# Antibody substitutions at the aromatic face of CspA

The target was the cold shock-like protein CspA from Pseudomonadota, a member of a family of small nucleic acid-binding proteins. The site was a beta-sheet face rich in aromatic side chains, bordered by loops carrying charged residues.

Target sequence: MPSGTVKWFNDAKGFGFIQPDGGGPDAFAHFSAIQAEGFKTLKEGARVEFELAEGAKGVMATNIRPSNDNTTSPPAPSSPAPETGL

The binder was an antibody Fv with a heavy chain (HC) and a light chain (LC).

Starting sequences: VH: QVQLQQSGPRLVRPSQTLSLTCAISGDSDSNVIDEYSWIRQSPSRGLEWLGRTFYVLVWYDDYAVSVKSRITVNPDTSRNQFTLQLNSVTPEDTALYYCARESFDYSTGGLTKSYWGQGTLVTVSS VL: QSALTQPASVSGSPGQSITISCTGTSSDDIRIDYVSWYQQHPDKAPKVLLYEVSKRLSGVSSRFSGSKSGNTASLTISGLQAEDQADYHCSSLSSGRLLVFGGGTKLTVL

This is the structural model for those sequences.
Amino acid sequence: MPSGTVKWFNDAKGFGFIQPDGGGPDAFAHFSAIQAEGFKTLKEGARVEFELAEGAKGVMATNIRPSNDNTTSPPAPSSPAPETGL
Amino acid sequence: QVQLQQSGPRLVRPSQTLSLTCAISGDSDSNVIDEYSWIRQSPSRGLEWLGRTFYVLVWYDDYAVSVKSRITVNPDTSRNQFTLQLNSVTPEDTALYYCARESFDYSTGGLTKSYWGQGTLVTVSS
Amino acid sequence: QSALTQPASVSGSPGQSITISCTGTSSDDIRIDYVSWYQQHPDKAPKVLLYEVSKRLSGVSSRFSGSKSGNTASLTISGLQAEDQADYHCSSLSSGRLLVFGGGTKLTVL
């Protein structure tokens, strides 16, 4: 079920948001969560499959890949970003 | 008006840790993503981006390859400031250090504001 | 390390237009589509003029404009004024979304 449409992605900063199919809040997408080789990016309007990770402050997309017949189950996603913050 | 005020030592000995603080005064917009960066400048290397940190749902960090093993940028939201920590310094780390905050529109991702500190000249010498 | 090449200096007279170039080297990992331009007066921090090649930050004069062609971005300053005398830097992305700066260009207004 976790599929949706890329709402926007800022290539320079490497982040954006995905609108999940069934509704719900936009899911944050960081470039490190993209299953691709080379310069990891998403195009506005692209169809993607992903996993949702929920936190107290919102939802993130992980293991992001194209939504089509050639998708396979990728390896487990990377850990979230470090907890240190500003 | 937003202002970034830098503080920290101006002389650091080789092998020690360079620590600089950037304190931010003034309001931030509510519908932006703020990115916090450190940049340095020297006659021999020009401007050199060191790294950034920013928060959306968790903190994300990116560091230049040349310093990645020695650098940390630490946010302190309770004091509206952020720090640079650069370990194991050598004379090649002598430079004018700047902090910067850039704001990006949450709905489009476009740059809306860019503020830089006044600069701190740091000399690494015995 | 700079993968972006700028001329060391350019000059012009008041009222003229000048152009400063920023060229990616032969490396294919420089994203010229994300060039930013900065103005730096002596003893001052850099100030962002343009980002994403041609987008002006709010409050920046329309005399500053940007363009790209091939692997080169250009900053054009029209109606040159004495206060435009400064160093100008370009930046863009290398692989891994790491920011890199060009070597800088000193603009002299004669």
């Amino acid at each position: 079920m976790p599929s949706g449409t890329v709402k926007w992605f800022n290539d320079a900063k490497g982040f954006g948001f995905i609108q999940p199919d069934g509704g719900g809040p936009d899911a944050f997408a960081h470039f490190s969560a993209i299953q691709a080789e080379g310069f990891k990016t998403l195009k506005e309007g692209a169809r993607v499959e992903f996993e949702l990770a929920e936190g107290a402050k919102g939802v993130m997309a992980t293991n992001i890949r194209p939504s089509n017949d050639n998708t396979t189950s990728p390896p487990a996603p990377s850990s979230p970003a470090p907890e240190t913050g500003l | 008006q937003v202002q970034l005020q830098q503080s920290g030592p101006r002389l650091v000995r080789p092998s020690q840790t360079l620590s600089l603080t950037c304190a931010i005064s003034g309001d931030s917009d509510s519908n932006v993503i703020d990115e916090y960066s450190w940049i340095r400048q020297s006659p021999s290397r020009g401007l050199e981006w060191l790294g950034r940190t920013f928060y959306v749902l968790v903190w994300y960090d990116d560091y230049a390859v040349s310093v990645k093993s020695r650098i940390t940028v630490n946010p302190d939201t309770s004091r509206n400031q952020f720090t640079l920590q650069l370990n194991s310094v050598t004379p090649e780390d002598t430079a004018l250090y700047y902090c910067a905050r850039e704001s990006f529109d949450y709905s489009t991702g476009g740059l809306t504001k860019s503020y830089w500190g006044q600069g701190t000249l740091v000399t690494v010498s015995s | 390390q700079s993968a972006l090449t700028q001329p060391a200096s350019v000059s012009g007279s008041p009222g003229q237009s000048i152009t400063i170039s920023c060229t990616g080297t032969s490396s294919d990992d420089i994203r010229i589509d994300y060039v930013s331009w900065y103005q730096q007066h002596p003893d001052k921090a850099p100030k962002v003029l343009l980002y994403e090649v041609s987008k002006r930050l709010s409050g920046v004069s329309s005399r500053f404009s940007g363009s790209k062609s091939g692997n080169t971005a250009s900053l054009t300053i029209s109606g040159l004024q004495a206060e435009d005398q400064a160093d100008y830097h370009c930046s863009s992305l290398s692989s891994g979304r790491l920011l890199v700066f060009g070597g800088g260009t000193k603009l002299t207004v004669l």

Numbering runs sequentially along each chain, and residues without an HC or LC label belong to the target. Each step was compared with the parent sequence, meaning the best design up to that point. All structures and outcomes were predicted rather than measured, and real binding may differ.

## Step 1: HC R52->K/E102->I

The HC R52->K/E102->I variant was predicted to be inconsequential, and the parent sequence stayed. HC R52 had hydrogen-bonded to the backbone of K13. Lysine lost that bond while keeping a positive charge near K13. HC position 102 only grazed K13 with either side chain, although the binder shifted on the target.

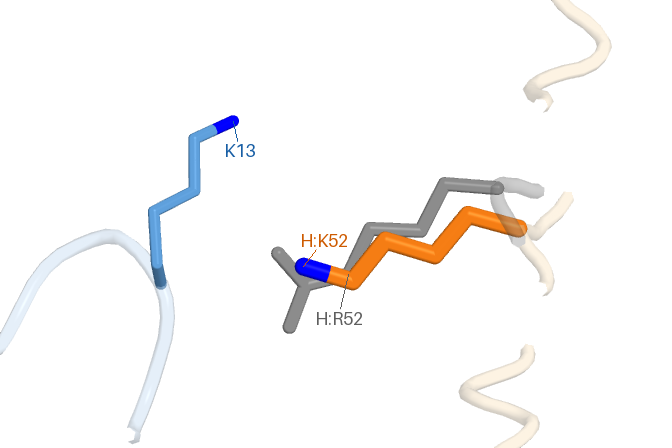
HC R52->K beside target K13, with the old side chain in gray, the new one in orange and the target residue in blue. Only one of the repeated predictions is pictured each time, with dashes for its possible hydrogen bonds; the description keeps to bonds found in a majority of the models.

## Step 2: HC Y106->W/LC R97->M

With HC Y106->W/LC R97->M introduced, predicted affinity fell, and the pair was dropped. HC Y106 had rested on F17. LC R97 had formed a salt bridge with D11, hydrogen-bonded to the D11 and K40 backbones, and lain against G14, F31 and F39. Methionine cannot supply those polar interactions, a plausible cost, but the variant could not be placed reliably and neither substitution was tested alone.

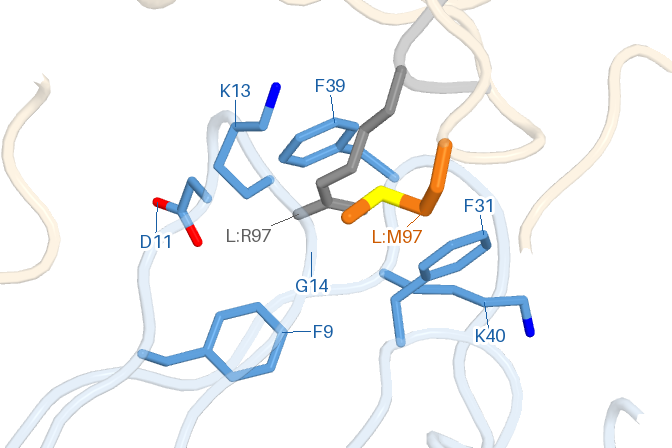
LC R97->M with target D11, G14, F31, F39 and K40.

## Step 3: HC E35->V/L57->I/F104->E

With HC E35->V/L57->I/F104->E, the modelled hold on the target was essentially unchanged, so none was kept. HC V35 gave up a salt bridge to K13 and touched F15, while HC E104 gained a salt bridge to K13 and a hydrogen bond to N10. One acid may have stood in for the other. HC I57 sat much as leucine had, against F28, G58, V59 and M60, exchanging K57 for G55.

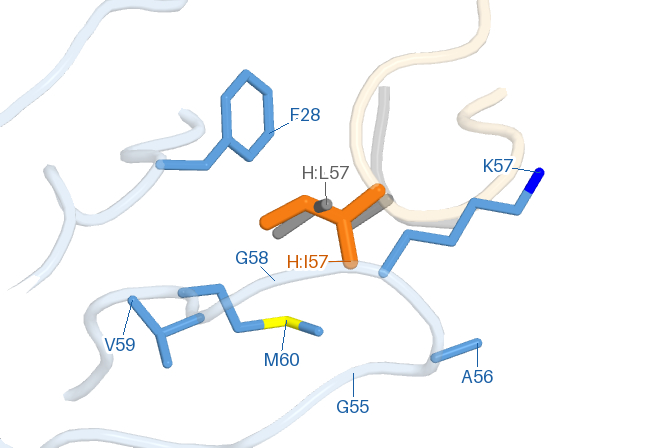
HC L57->I with target F28 and the stretch from G55 to M60.

## Step 4: HC I33->M/LC L93->Y

Carrying HC I33->M/LC L93->Y, the binder was predicted to interact more strongly than the parent sequence, and replaced it. HC position 33 stayed on F15, while LC Y93 extended leucine's contact with A12 to K13. The binder also shifted: LC R31 and LC R97 reached A12, and LC Y34 reached N10, whereas HC L57 left K57 and HC G109 lost its backbone hydrogen bond to N10. A closer light-chain fit around this loop may explain the pair's gain.

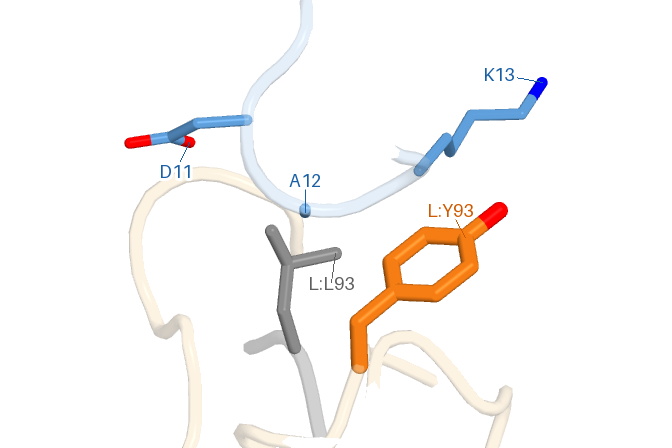
LC L93->Y with target D11, A12 and K13.

## Step 5: HC V56->I

HC V56->I was likely a wash for predicted binding and was not retained. Both side chains at this CDR-H2 position leaned on F28, and the extra carbon found no new partner.

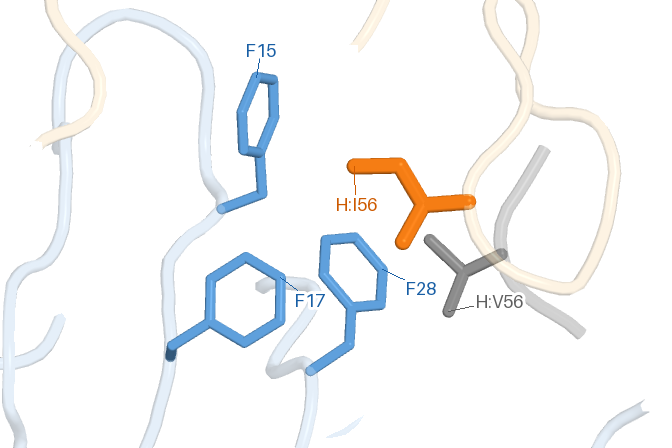
HC V56->I with target F15, F17 and F28.

## Step 6: HC E35->V/G109->W

The expected effect of HC E35->V/G109->W was far weaker binding, and the pair was set aside. Valine removed the salt bridge to K13, and tryptophan replaced a CDR-H3 glycine that had just brushed W8. No dependable arrangement of the complex emerged. Losing the acid without a replacement, crowding the loop, or both could have been responsible.

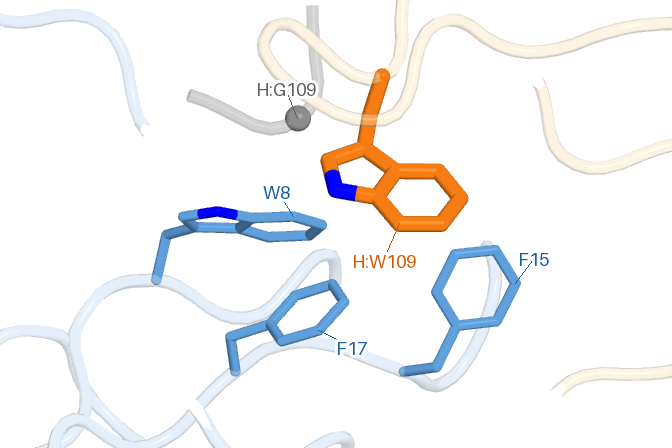
HC G109->W with target W8, F15 and F17.

## Step 7: HC D105->L/LC R97->Y

The computed verdict on HC D105->L/LC R97->Y was strongly detrimental, so the parent sequence stood. HC position 105 remained at the fringe of W8. LC Y97 kept arginine's packing partners and its bond to the K40 backbone, but merely touched D11 instead of hydrogen-bonding to its backbone. Arginine's charge and hydrogen bonding may matter more than its bulk, though removing the HC aspartate could also have hurt.

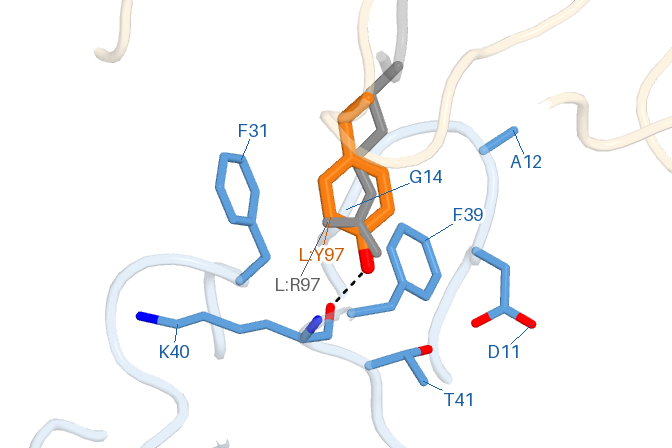
LC R97->Y with target D11, A12, F31, F39 and K40.

## Step 8: LC Y93->W

With LC Y93->W introduced, computed affinity fell, and tyrosine stayed. Both residues lay against A12 and K13, so the contacts did not explain the loss. The larger indole may simply have fitted this loop less comfortably.

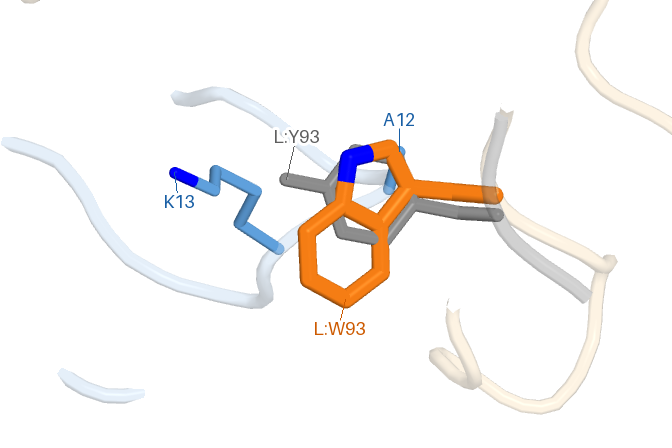
LC Y93->W with target A12 and K13.

## Step 9: LC Y34->W

With LC Y34->W, the predicted grip held steady, and the parent sequence was kept. Tryptophan preserved this CDR-L1 position's packing against N10 and A12 but lost the hydrogen bond to D11. That bond may have been worth little, or the broader ring may have compensated.

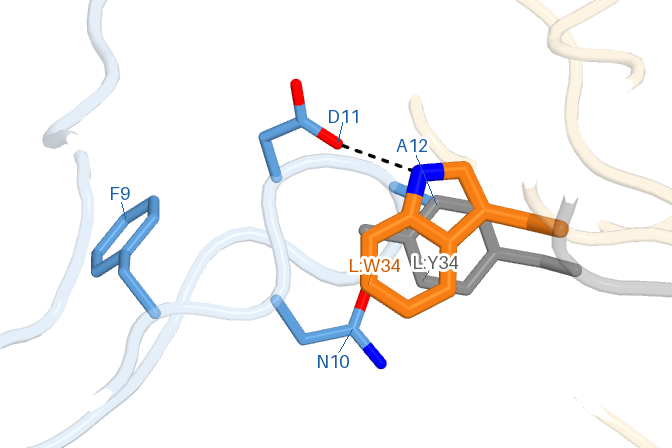
LC Y34->W with target F9, N10, D11 and A12.

## Step 10: HC Y106->R

Carrying HC Y106->R, the binder formed a stronger modelled interaction than the parent sequence, and the substitution was carried forward. Arginine, like tyrosine, lay against F17 and made a backbone hydrogen bond to W8. The gain belonged to this substitution alone, but the unchanged contacts did not explain it. A cation-pi interaction, in which a positive group is drawn to an aromatic face such as that of F17, was one possibility.

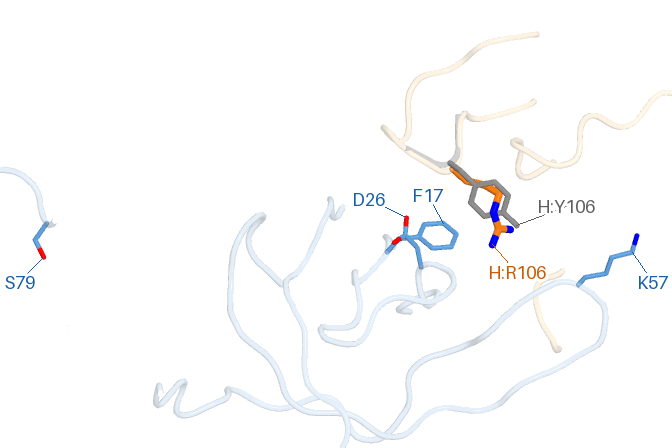
HC Y106->R with target F17, D26, K57 and S79.

## Step 11: LC Y34->R/Y93->F

LC Y34->R/Y93->F was predicted to be a wash and was not adopted. LC R34 stayed on A12 and traded contact with N10 for a salt bridge to D11. LC F93 still met A12 and K13, suggesting that the ring mattered more there than the hydroxyl.

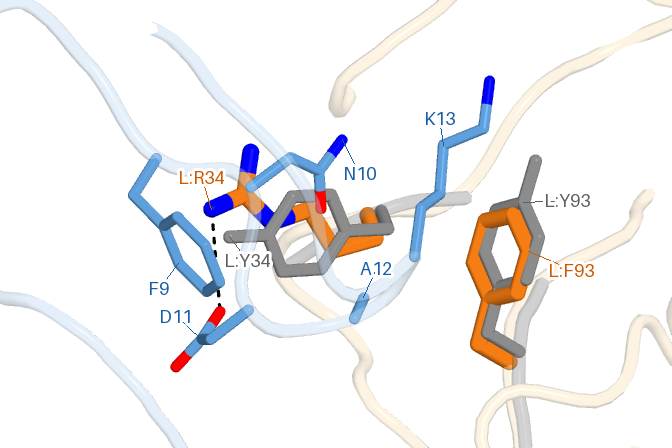
LC Y34->R/Y93->F with target residues F9 through K13.

## Step 12: HC G109->R/LC Y34->F

The expected effect of HC G109->R/LC Y34->F was weaker binding, and neither was kept. LC F34 retained contact with N10 and A12. HC R109 settled against W8 and HC F104 met K13, but HC S107 lost its backbone hydrogen bond to W8. Replacing glycine may have disturbed CDR-H3, although the light-chain substitution could have contributed.

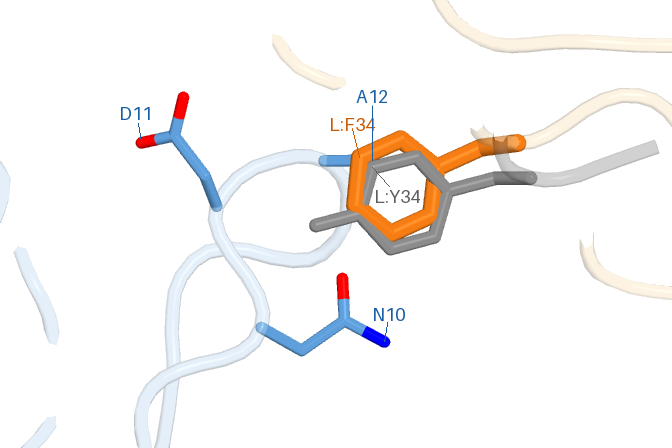
LC Y34->F with target N10, D11 and A12.

## Step 13: LC Y34->F/Y93->D/R97->L

The LC Y34->F/Y93->D/R97->L variant was predicted to be severely detrimental and was discarded. All three original residues had touched A12, and LC R97 had bonded to the D11 and K40 backbones. The new complex was too uncertain to interpret. Still, leucine cannot make those bonds, and aspartate replaced a ring with a negative charge that nearby D11 might repel.

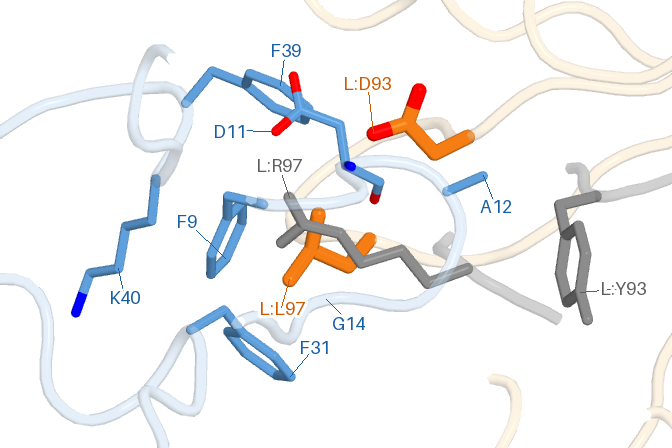
LC Y93->D/R97->L with target D11, A12, F31, F39 and K40.

## Step 14: HC T108->Y/HC G109->W/LC R31->K

With HC T108->Y/HC G109->W/LC R31->K introduced, predicted affinity dropped, leaving the parent sequence in place. HC position 108 still only skimmed W8, but HC W109 spread over W8, N10, K13 and F15, and HC F104 and LC Y93 gained interactions with K13. Meanwhile, LC K31 lost arginine's salt bridge to D11, LC R97 left K13, and HC R106 and HC S107 lost their backbone bonds to W8. The added packing apparently did not repay these losses.

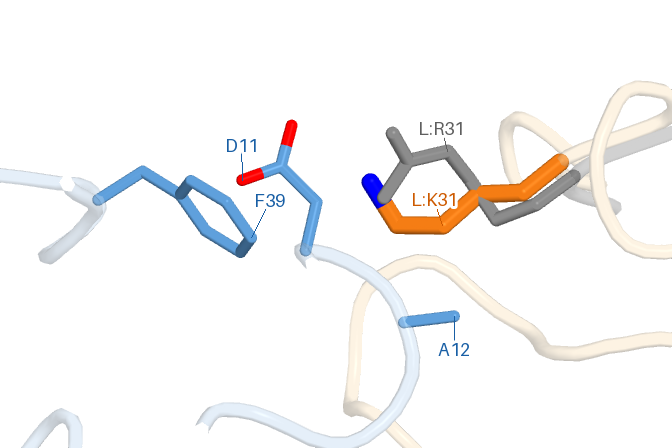
LC R31->K with target D11, A12 and F39.

## Step 15: HC M33->I/LC S94->D

With HC M33->I/LC S94->D, the modelled hold tightened, giving a new parent sequence. Restored to isoleucine, HC position 33 touched F17 rather than F15 and F28. HC L57 moved from A53 and E54 to V59, and HC F54 left F28. LC position 94 had no consistent target contact before or after, so the source of the gain remained unclear.

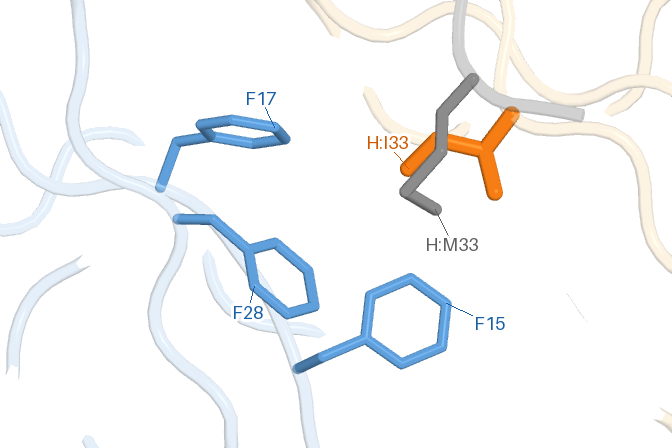
HC M33->I with target F15, F17 and F28.

## Step 16: HC F104->T/HC G110->E/LC S95->L

HC F104->T/HC G110->E/LC S95->L was a predicted improvement, and all three were kept. Where phenylalanine had only grazed K13, HC T104 hydrogen-bonded to it and rested against W8. HC E110 made no lasting contact, and LC position 95 stayed at the edge of F39.

Elsewhere, HC I33 gained F28, HC E35 pressed against K13 and F15, and the charge of HC R52 no longer sat close to K13. HC S107 lost its bond to W8, and LC R97 its contact with K13. A friendlier environment for that lysine may have helped, but no single substitution could be credited.

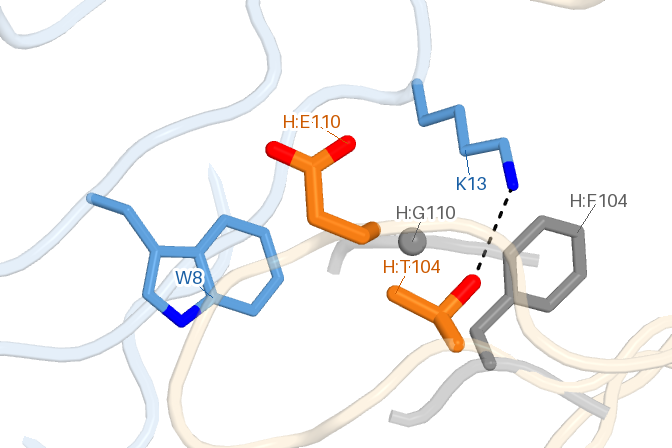
HC F104->T/G110->E with target W8 and K13.

## The best design and what CspA asks of a binder

The design from step 16 was the best overall, with a confidently modelled interface and far better predicted binding than the start. It carried HC F104->T/Y106->R/G110->E and LC L93->Y/S94->D/S95->L.

Final sequences: VH: QVQLQQSGPRLVRPSQTLSLTCAISGDSDSNVIDEYSWIRQSPSRGLEWLGRTFYVLVWYDDYAVSVKSRITVNPDTSRNQFTLQLNSVTPEDTALYYCARESTDRSTGELTKSYWGQGTLVTVSS VL: QSALTQPASVSGSPGQSITISCTGTSSDDIRIDYVSWYQQHPDKAPKVLLYEVSKRLSGVSSRFSGSKSGNTASLTISGLQAEDQADYHCSSYDLGRLLVFGGGTKLTVL

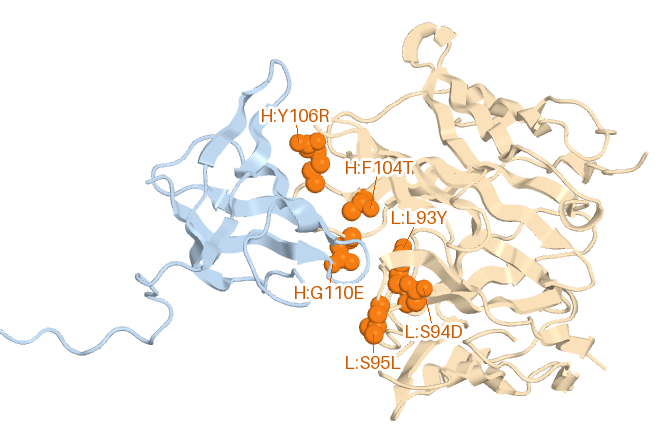
The final complex, with the target in pale blue, the binder in pale orange and side chains that differ from the start as orange spheres.

The predictions favored hydrophobic cover for the aromatic face. HC I33, F54, V56 and Y60 together covered target F15, F17, F28 and H30, with HC L57 against V59 and M60. At HC position 106, beside F17, arginine was preferred to tyrosine.

Around the loop holding D11 and K13, they favored complementary polar groups: acids at HC positions 35 and 102 and threonine at HC position 104 for K13, and arginines at LC positions 31 and 97 for D11. A single aromatic ring suited LC position 93, while LC position 34 tolerated more variety.

The main things to avoid were tryptophan at LC position 93, replacing LC R97, and a large side chain in place of HC G109. The latter two were only tested alongside other substitutions, but every variant containing either was predicted to bind more weakly, even when it added packing.